# Side-chain swaps in a minibinder for a Methylomagnum anti-anti-sigma factor

The target is the anti-anti-sigma regulatory factor of Methylomagnum ishizawai.

Target sequence: MPIVVETLDNGTARLGVGSGMTIYEAAGLKADLLRAVAEHTELDIDLSEVAELDTAGLQLLVLAKREAVKAGHVLHLSGHSGPVREVLGLYRMESYFGDPVVLPAD

Starting binder: MSEVERKIRRIQEYRRELEEALREGDIEGVEEALEKFRDGLADLLLDDEYYSDDEDSERDRFLYRIDKVMDSALKFIRRVRRRRR

This is the structural model for those sequences.
Amino acid sequence: MPIVVETLDNGTARLGVGSGMTIYEAAGLKADLLRAVAEHTELDIDLSEVAELDTAGLQLLVLAKREAVKAGHVLHLSGHSGPVREVLGLYRMESYFGDPVVLPAD
Amino acid sequence: MSEVERKIRRIQEYRRELEEALREGDIEGVEEALEKFRDGLADLLLDDEYYSDDEDSERDRFLYRIDKVMDSALKFIRRVRRRRR
């Protein structure tokens, strides 16, 4: 399972997700994301390794954000890969998560 | 019919339009249908009632159909971008 959690110096947990955020990973990914959101008052989901994102994966990110807000926790997305930026752009949801979308030159 | 069900039904209509445009290789048709499809999807995904019931197996079938057509649309857009370079 490619979910990796580390704690940064400022107390933020960083969660690395694997290459696929799709309907095929959805059940395991949902459980991992919801646990991380519940366990950490501030969580950064590192999307830099994501090679494939579909609608099922996108809804899980939305669900994670919703659950963080309900818990009074902070959720950030970072490291947006090309595929992630493309999907967020298709749905025009870049601003929903509150983080700037990383440009391709980065 | 609930608001969520109404949104899903409309998205399915746009999905069929997008599929037809993809089959025809109709660049403008794909762009137009995709815009309506994605706007409807974004609106659905941000609707609180969409997440209030996670027992609906018909939603899994819906997502499967959505993901298949979105994959085709992304592949189409990537091909069009390469040809326009």

All structures and binding effects here are computed and would need confirming by experiment.

1. Glutamate in place of the binder's Tyr51 is predicted to impair binding. The tyrosine, in helix 3, lies against the target's Val62, Leu63 and Arg66. No reliable pose emerges with glutamate, whose charge probably suits this largely nonpolar patch poorly.

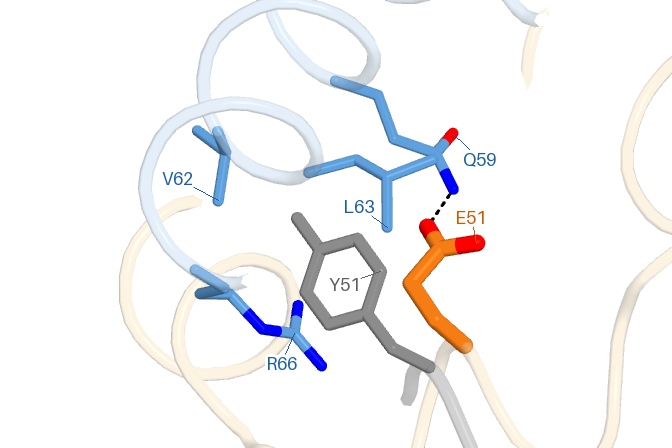
Glutamate (orange) replaces binder Tyr51 (gray), shown with target Gln59, Val62, Leu63 and Arg66 (blue). These views use one predicted model apiece and draw its polar contacts as dashes; only those that persist from model to model count as bonds in the text.

2. Valine in place of Ala42 and leucine in place of Asp60 are together predicted to improve binding. In helix 2, valine packs against target Tyr91 and Met93, which alanine only grazes; in helix 4, leucine does likewise with target Ile23. Better nonpolar packing is the likely cause, and both swaps are carried forward.

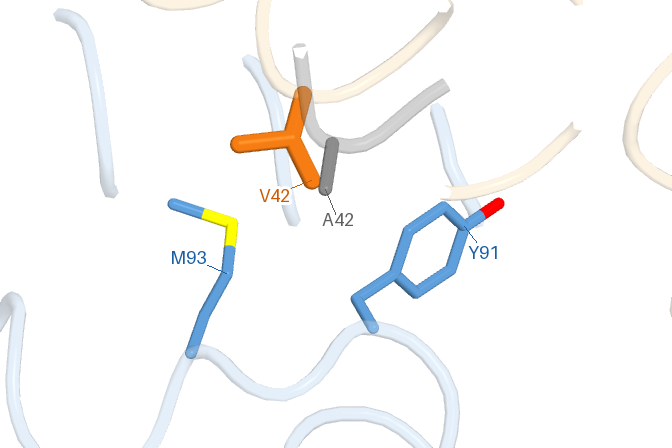
Valine replacing Ala42, with target Tyr91 and Met93.

3. Binding is predicted to diminish with glutamate in place of binder Leu63 and glutamine in place of Asp67, both in helix 4. Glutamate gives up leucine's packing against target Thr55 and Ala56. Glutamine removes a likely repulsion from target Asp54, but also the hydrogen bonds to Thr55. Either loss could be responsible.

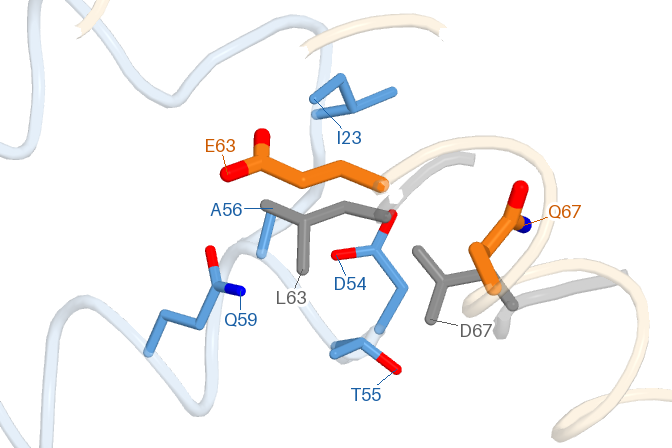
Glu63 and Gln67, with target Asp54, Thr55 and Ala56.

4. Threonine in place of Tyr50, with histidine in place of binder Leu63, is predicted to impair binding. Threonine loses tyrosine's hydrogen bond to target Gln59, and binder Tyr51 leaves target Arg66. Histidine keeps leucine's packing and adds a hydrogen bond to target Thr55, apparently without compensating.

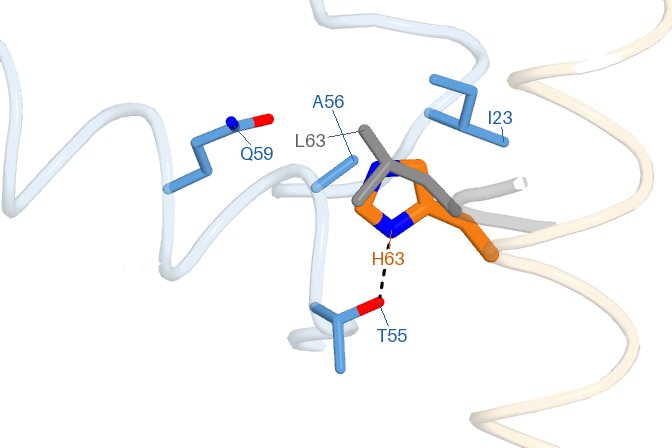
Histidine replacing binder Leu63, with target Thr55 and Ala56.

5. Tyrosine in place of Leu34 and glutamate in place of Arg38 are predicted to impair binding severely. In helix 2, the leucine rests on target Leu90, while the arginine hydrogen-bonds to that residue's backbone and packs against Tyr91 and Arg92. Although glutamate might seem a better neighbour for Arg92, no dependable pose results.

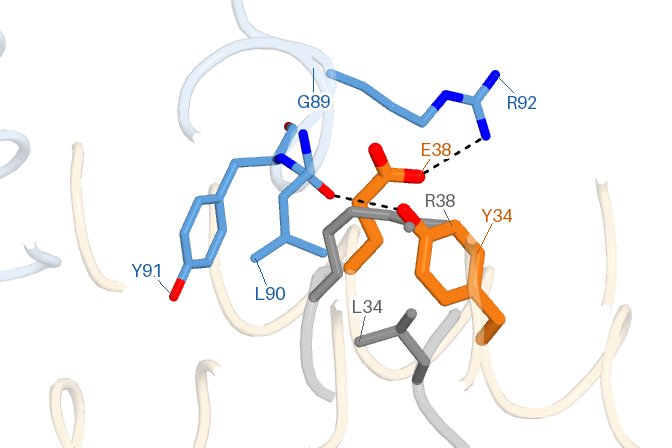
Tyr34 and Glu38, with target Leu90, Tyr91 and Arg92.

6. Phenylalanine in place of binder Leu63 is predicted to diminish binding. The ring still meets target Thr55 but trades Ala56 for Gln59, suggesting that shape matters here as well as hydrophobicity.

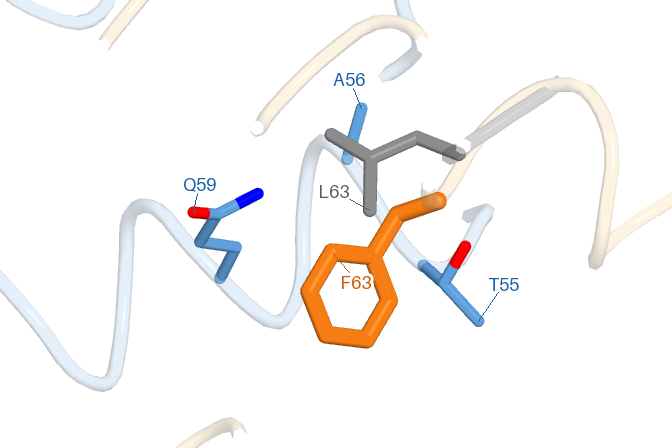
Phenylalanine replacing binder Leu63, with target Thr55, Ala56 and Gln59.

7. Aspartate in place of Glu55 is predicted to boost binding greatly. Neither side chain, in the loop before helix 4, has a lasting target contact. Elsewhere, binder Leu63 gains a backbone hydrogen bond with target Thr55, and Leu45 leaves target Gln59. The effect may be indirect, through the loop's placement of the helix. This becomes the best design so far.

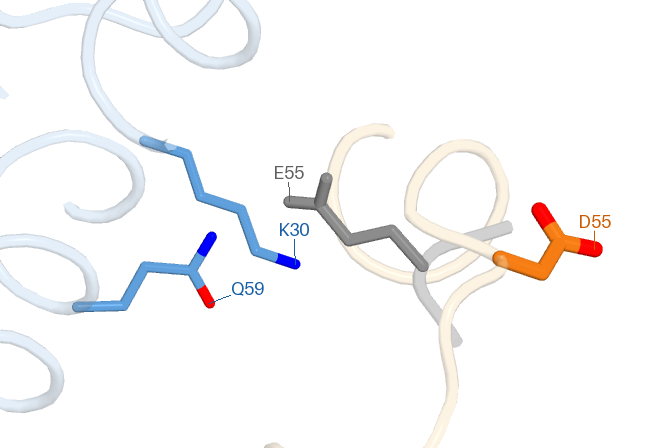
Aspartate replacing Glu55, with target Lys30 and Gln59.

8. This step puts leucine in place of Tyr51, glutamate in place of Ser52 and proline in place of Arg59, and is predicted to diminish binding sharply. Glu52 gains a salt bridge with target Lys70, and Leu51 trades target Leu63 for Val62. However, binder Tyr50 and Leu63 lose their hydrogen bonds to the target. Proline, which makes no steady contact, may distort helix 4.

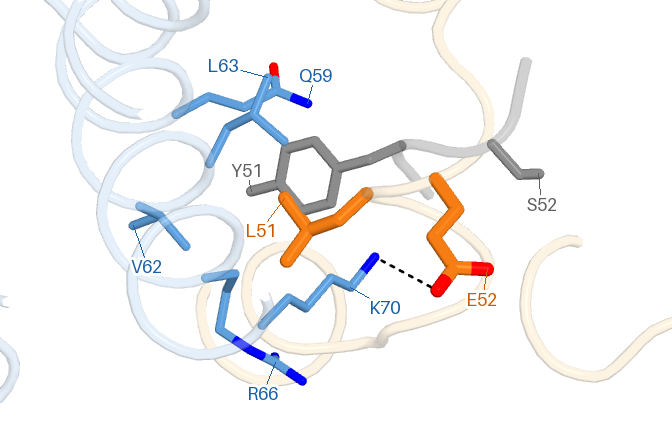
Leu51 and Glu52, with target Val62, Leu63, Arg66 and Lys70.

9. With arginine in place of Glu32, glycine in place of Asp55 and glutamate in place of Asp56, predicted binding is essentially unchanged. Positions 32 and 55 still make no steady contact, and Glu56 preserves aspartate's salt bridge with target Lys30. The swaps are not retained.

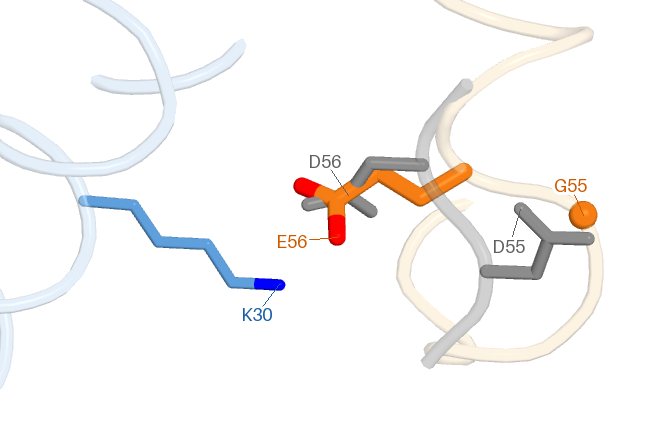
Gly55 and Glu56, with target Lys30.

10. Proline in place of Asp48 and alanine in place of binder Asp54 are predicted to impair binding greatly. Proline cannot keep helix 3's salt bridge with target Arg66. Loop position 54 has no steady contact either way, yet binder Asp56 loses target Lys30, Leu60 loses target Ala26, and Leu63 loses its backbone hydrogen bond.

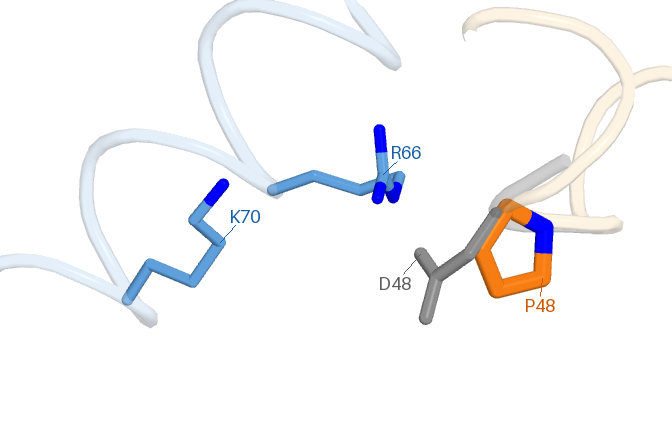
Proline replacing Asp48, with target Arg66 and Lys70.

11. On its own, leucine in place of Tyr51 is predicted to diminish binding. It keeps target Leu63 and gains Val62 but loses Arg66, while binder Leu60 and Leu63 also shed contacts. Since glutamate fares poorly here too, the site seems to prefer tyrosine's broad ring.

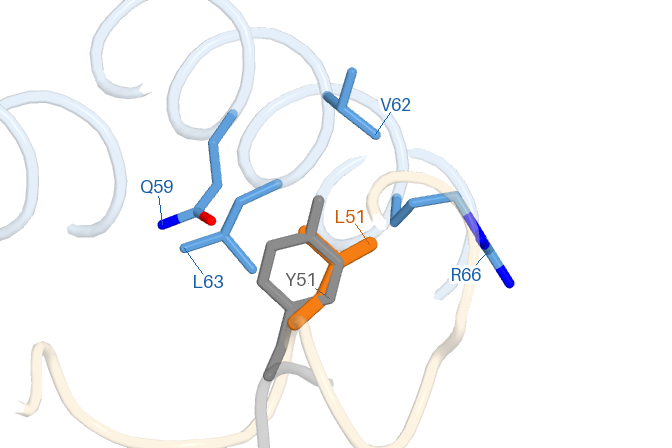
Leucine replacing Tyr51, with target Val62, Leu63 and Arg66.

12. Binding is predicted to diminish markedly with alanine in place of binder Asp54 and asparagine in place of binder Leu63. Asparagine hydrogen-bonds to target Gln59 but forfeits the packing against Ala56 and the backbone bond with Thr55. Position 54 still has no steady contact, and the binder's links to target Lys30 and Ala26 disappear.

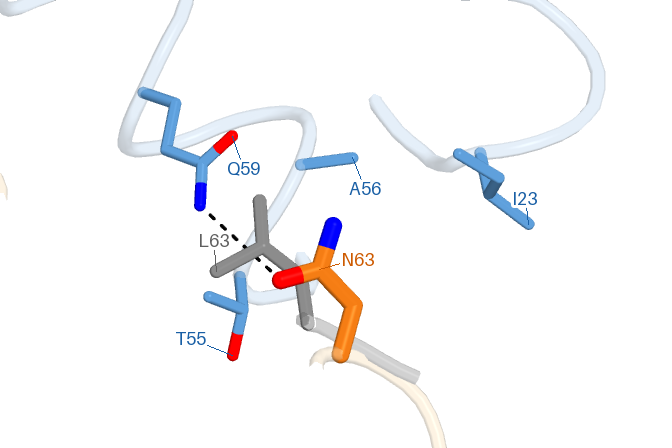
Asparagine replacing binder Leu63, with target Thr55, Ala56 and Gln59.

13. Glutamate in place of Ser52, with asparagine in place of binder Leu63, is predicted to impair binding substantially. Glutamate finds no steady partner, and asparagine keeps none of leucine's packing, offering only a hydrogen bond to target Gln59. Contacts with target Lys30 and Ala26 vanish again, suggesting that helix 4 sits less well.

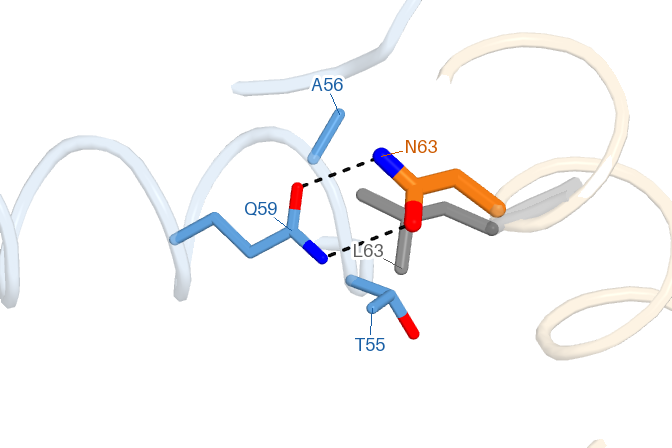
Asn63, with target Thr55, Ala56 and Gln59.

14. Alanine in place of binder Asp54, alone, is predicted to diminish binding greatly. Neither residue steadily touches the target, so direct contacts do not explain this. Binder Leu63 loses its backbone bond with target Thr55, hinting that the aspartate organizes the loop. Steps 10 and 12 may owe much to this swap.

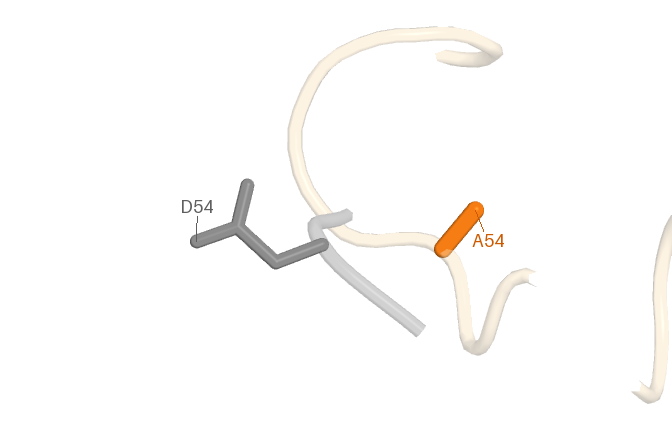
Alanine replacing binder Asp54, with the old binder overlaid on the new pose and no target residue near enough to draw.

15. Leucine in place of Tyr51 and proline in place of Arg59 are predicted to impair binding heavily. Leucine gains a backbone hydrogen bond with target Arg66, and proline brushes target Gln59, but binder Leu46 and Tyr50 lose their hydrogen bonds. The drop exceeds that of step 11, implicating proline, which often disrupts helices.

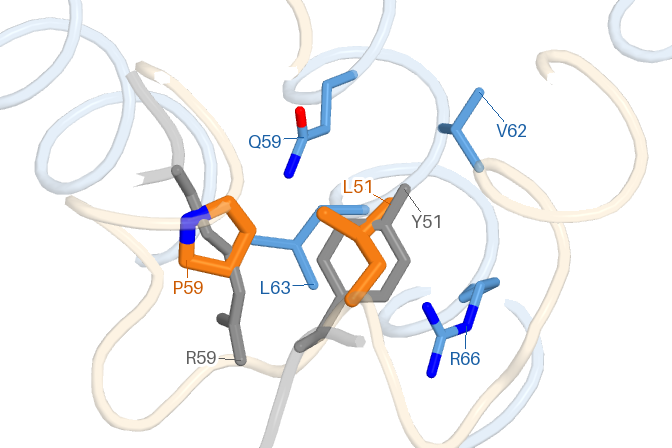
Leu51 and Pro59, with target Gln59, Val62, Leu63 and Arg66.

16. Combining leucine in place of Tyr51 with alanine in place of binder Asp54 is predicted to diminish binding. Both now touch target Gln59, alanine also through a backbone hydrogen bond, which may explain why the penalty is milder than in step 14. Binder Val42 loses target Met93, and the Lys30 salt bridge breaks.

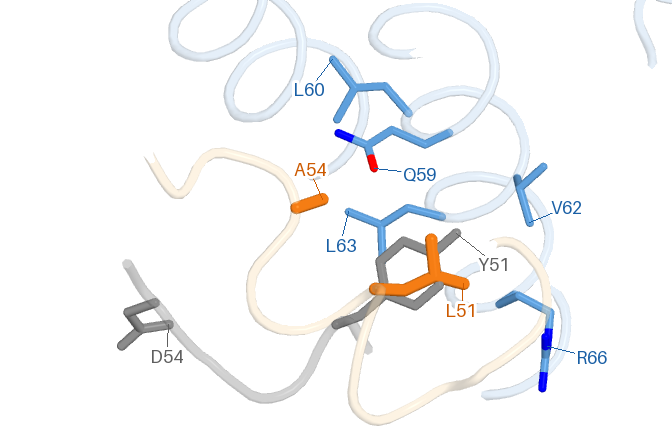
Leu51 and Ala54, with target Gln59, Val62 and Leu63.

17. Isoleucine in place of Leu22, phenylalanine in place of Leu41 and phenylalanine in place of Tyr50 are predicted to improve binding. Position 22, in helix 1, makes no steady contact. Phe41, in helix 2, keeps leucine's partners, target Thr55 and Tyr91, and may fill the space better. Phe50 lets go of target Gln59, which now meets binder Leu45 and hydrogen-bonds to binder Arg59. No swap can be credited separately, and all three are kept.

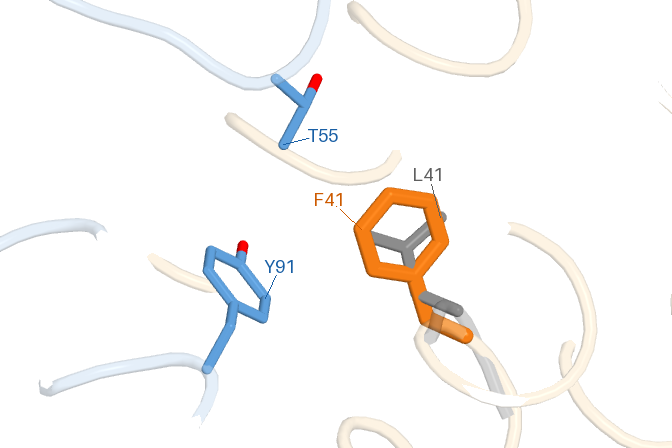
Phenylalanine replacing Leu41, with target Thr55 and Tyr91.

18. Isoleucine in place of Phe41, with tryptophan in place of Asp48, is predicted to impair binding. The smaller isoleucine keeps target Tyr91 but loses Thr55. Tryptophan abandons the salt bridge with target Arg66 and finds no lasting partner. Either change could account for the decline.

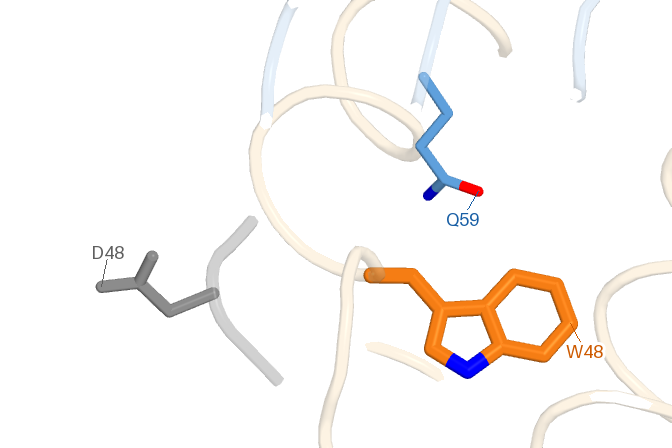
Tryptophan replacing Asp48, with target Gln59 and the old binder overlaid on the new pose.

The best design overall comes from step 17 and carries Ile22, Phe41, Val42, Phe50, Asp55 and Leu60. Its modelled interface is confident, and it is predicted to bind far better than the starting binder.

Final binder: MSEVERKIRRIQEYRRELEEAIREGDIEGVEEALEKFRDGFVDLLLDDEFYSDDDDSERLRFLYRIDKVMDSALKFIRRVRRRRR

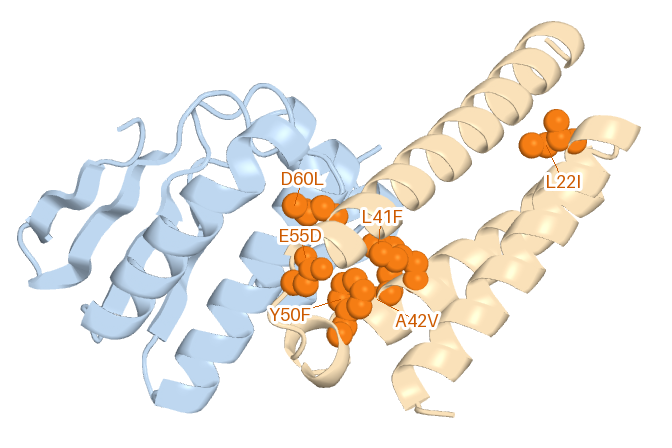
The final complex, with the target pale blue, the binder pale orange and side chains differing from the start as orange spheres.

For this target, the predictions favor a nonpolar centre. Binder Phe41, Val42 and Leu45 cover the surface around target Tyr91 and Met93, and Leu60 meets target Ile23 and Ala26. They favor tyrosine at binder position 51, against target Val62 and Leu63, and leucine at binder position 63, against target Thr55, whose hydrogen bonds with binder Asp67 also persist.

Around this centre, the best model pairs acidic side chains at binder positions 35, 48 and 56 with target Arg92, Arg66 and Lys30, and binder Arg78 with target Glu86. The binder's loop matters despite lacking steady contacts: aspartate is favored over alanine at 54 and over glutamate at 55. The predictions argue against replacing binder Tyr51 or Leu63 and, on the evidence of combined swaps, against proline at 59, removing Asp48, or changing Leu34 and Arg38 together.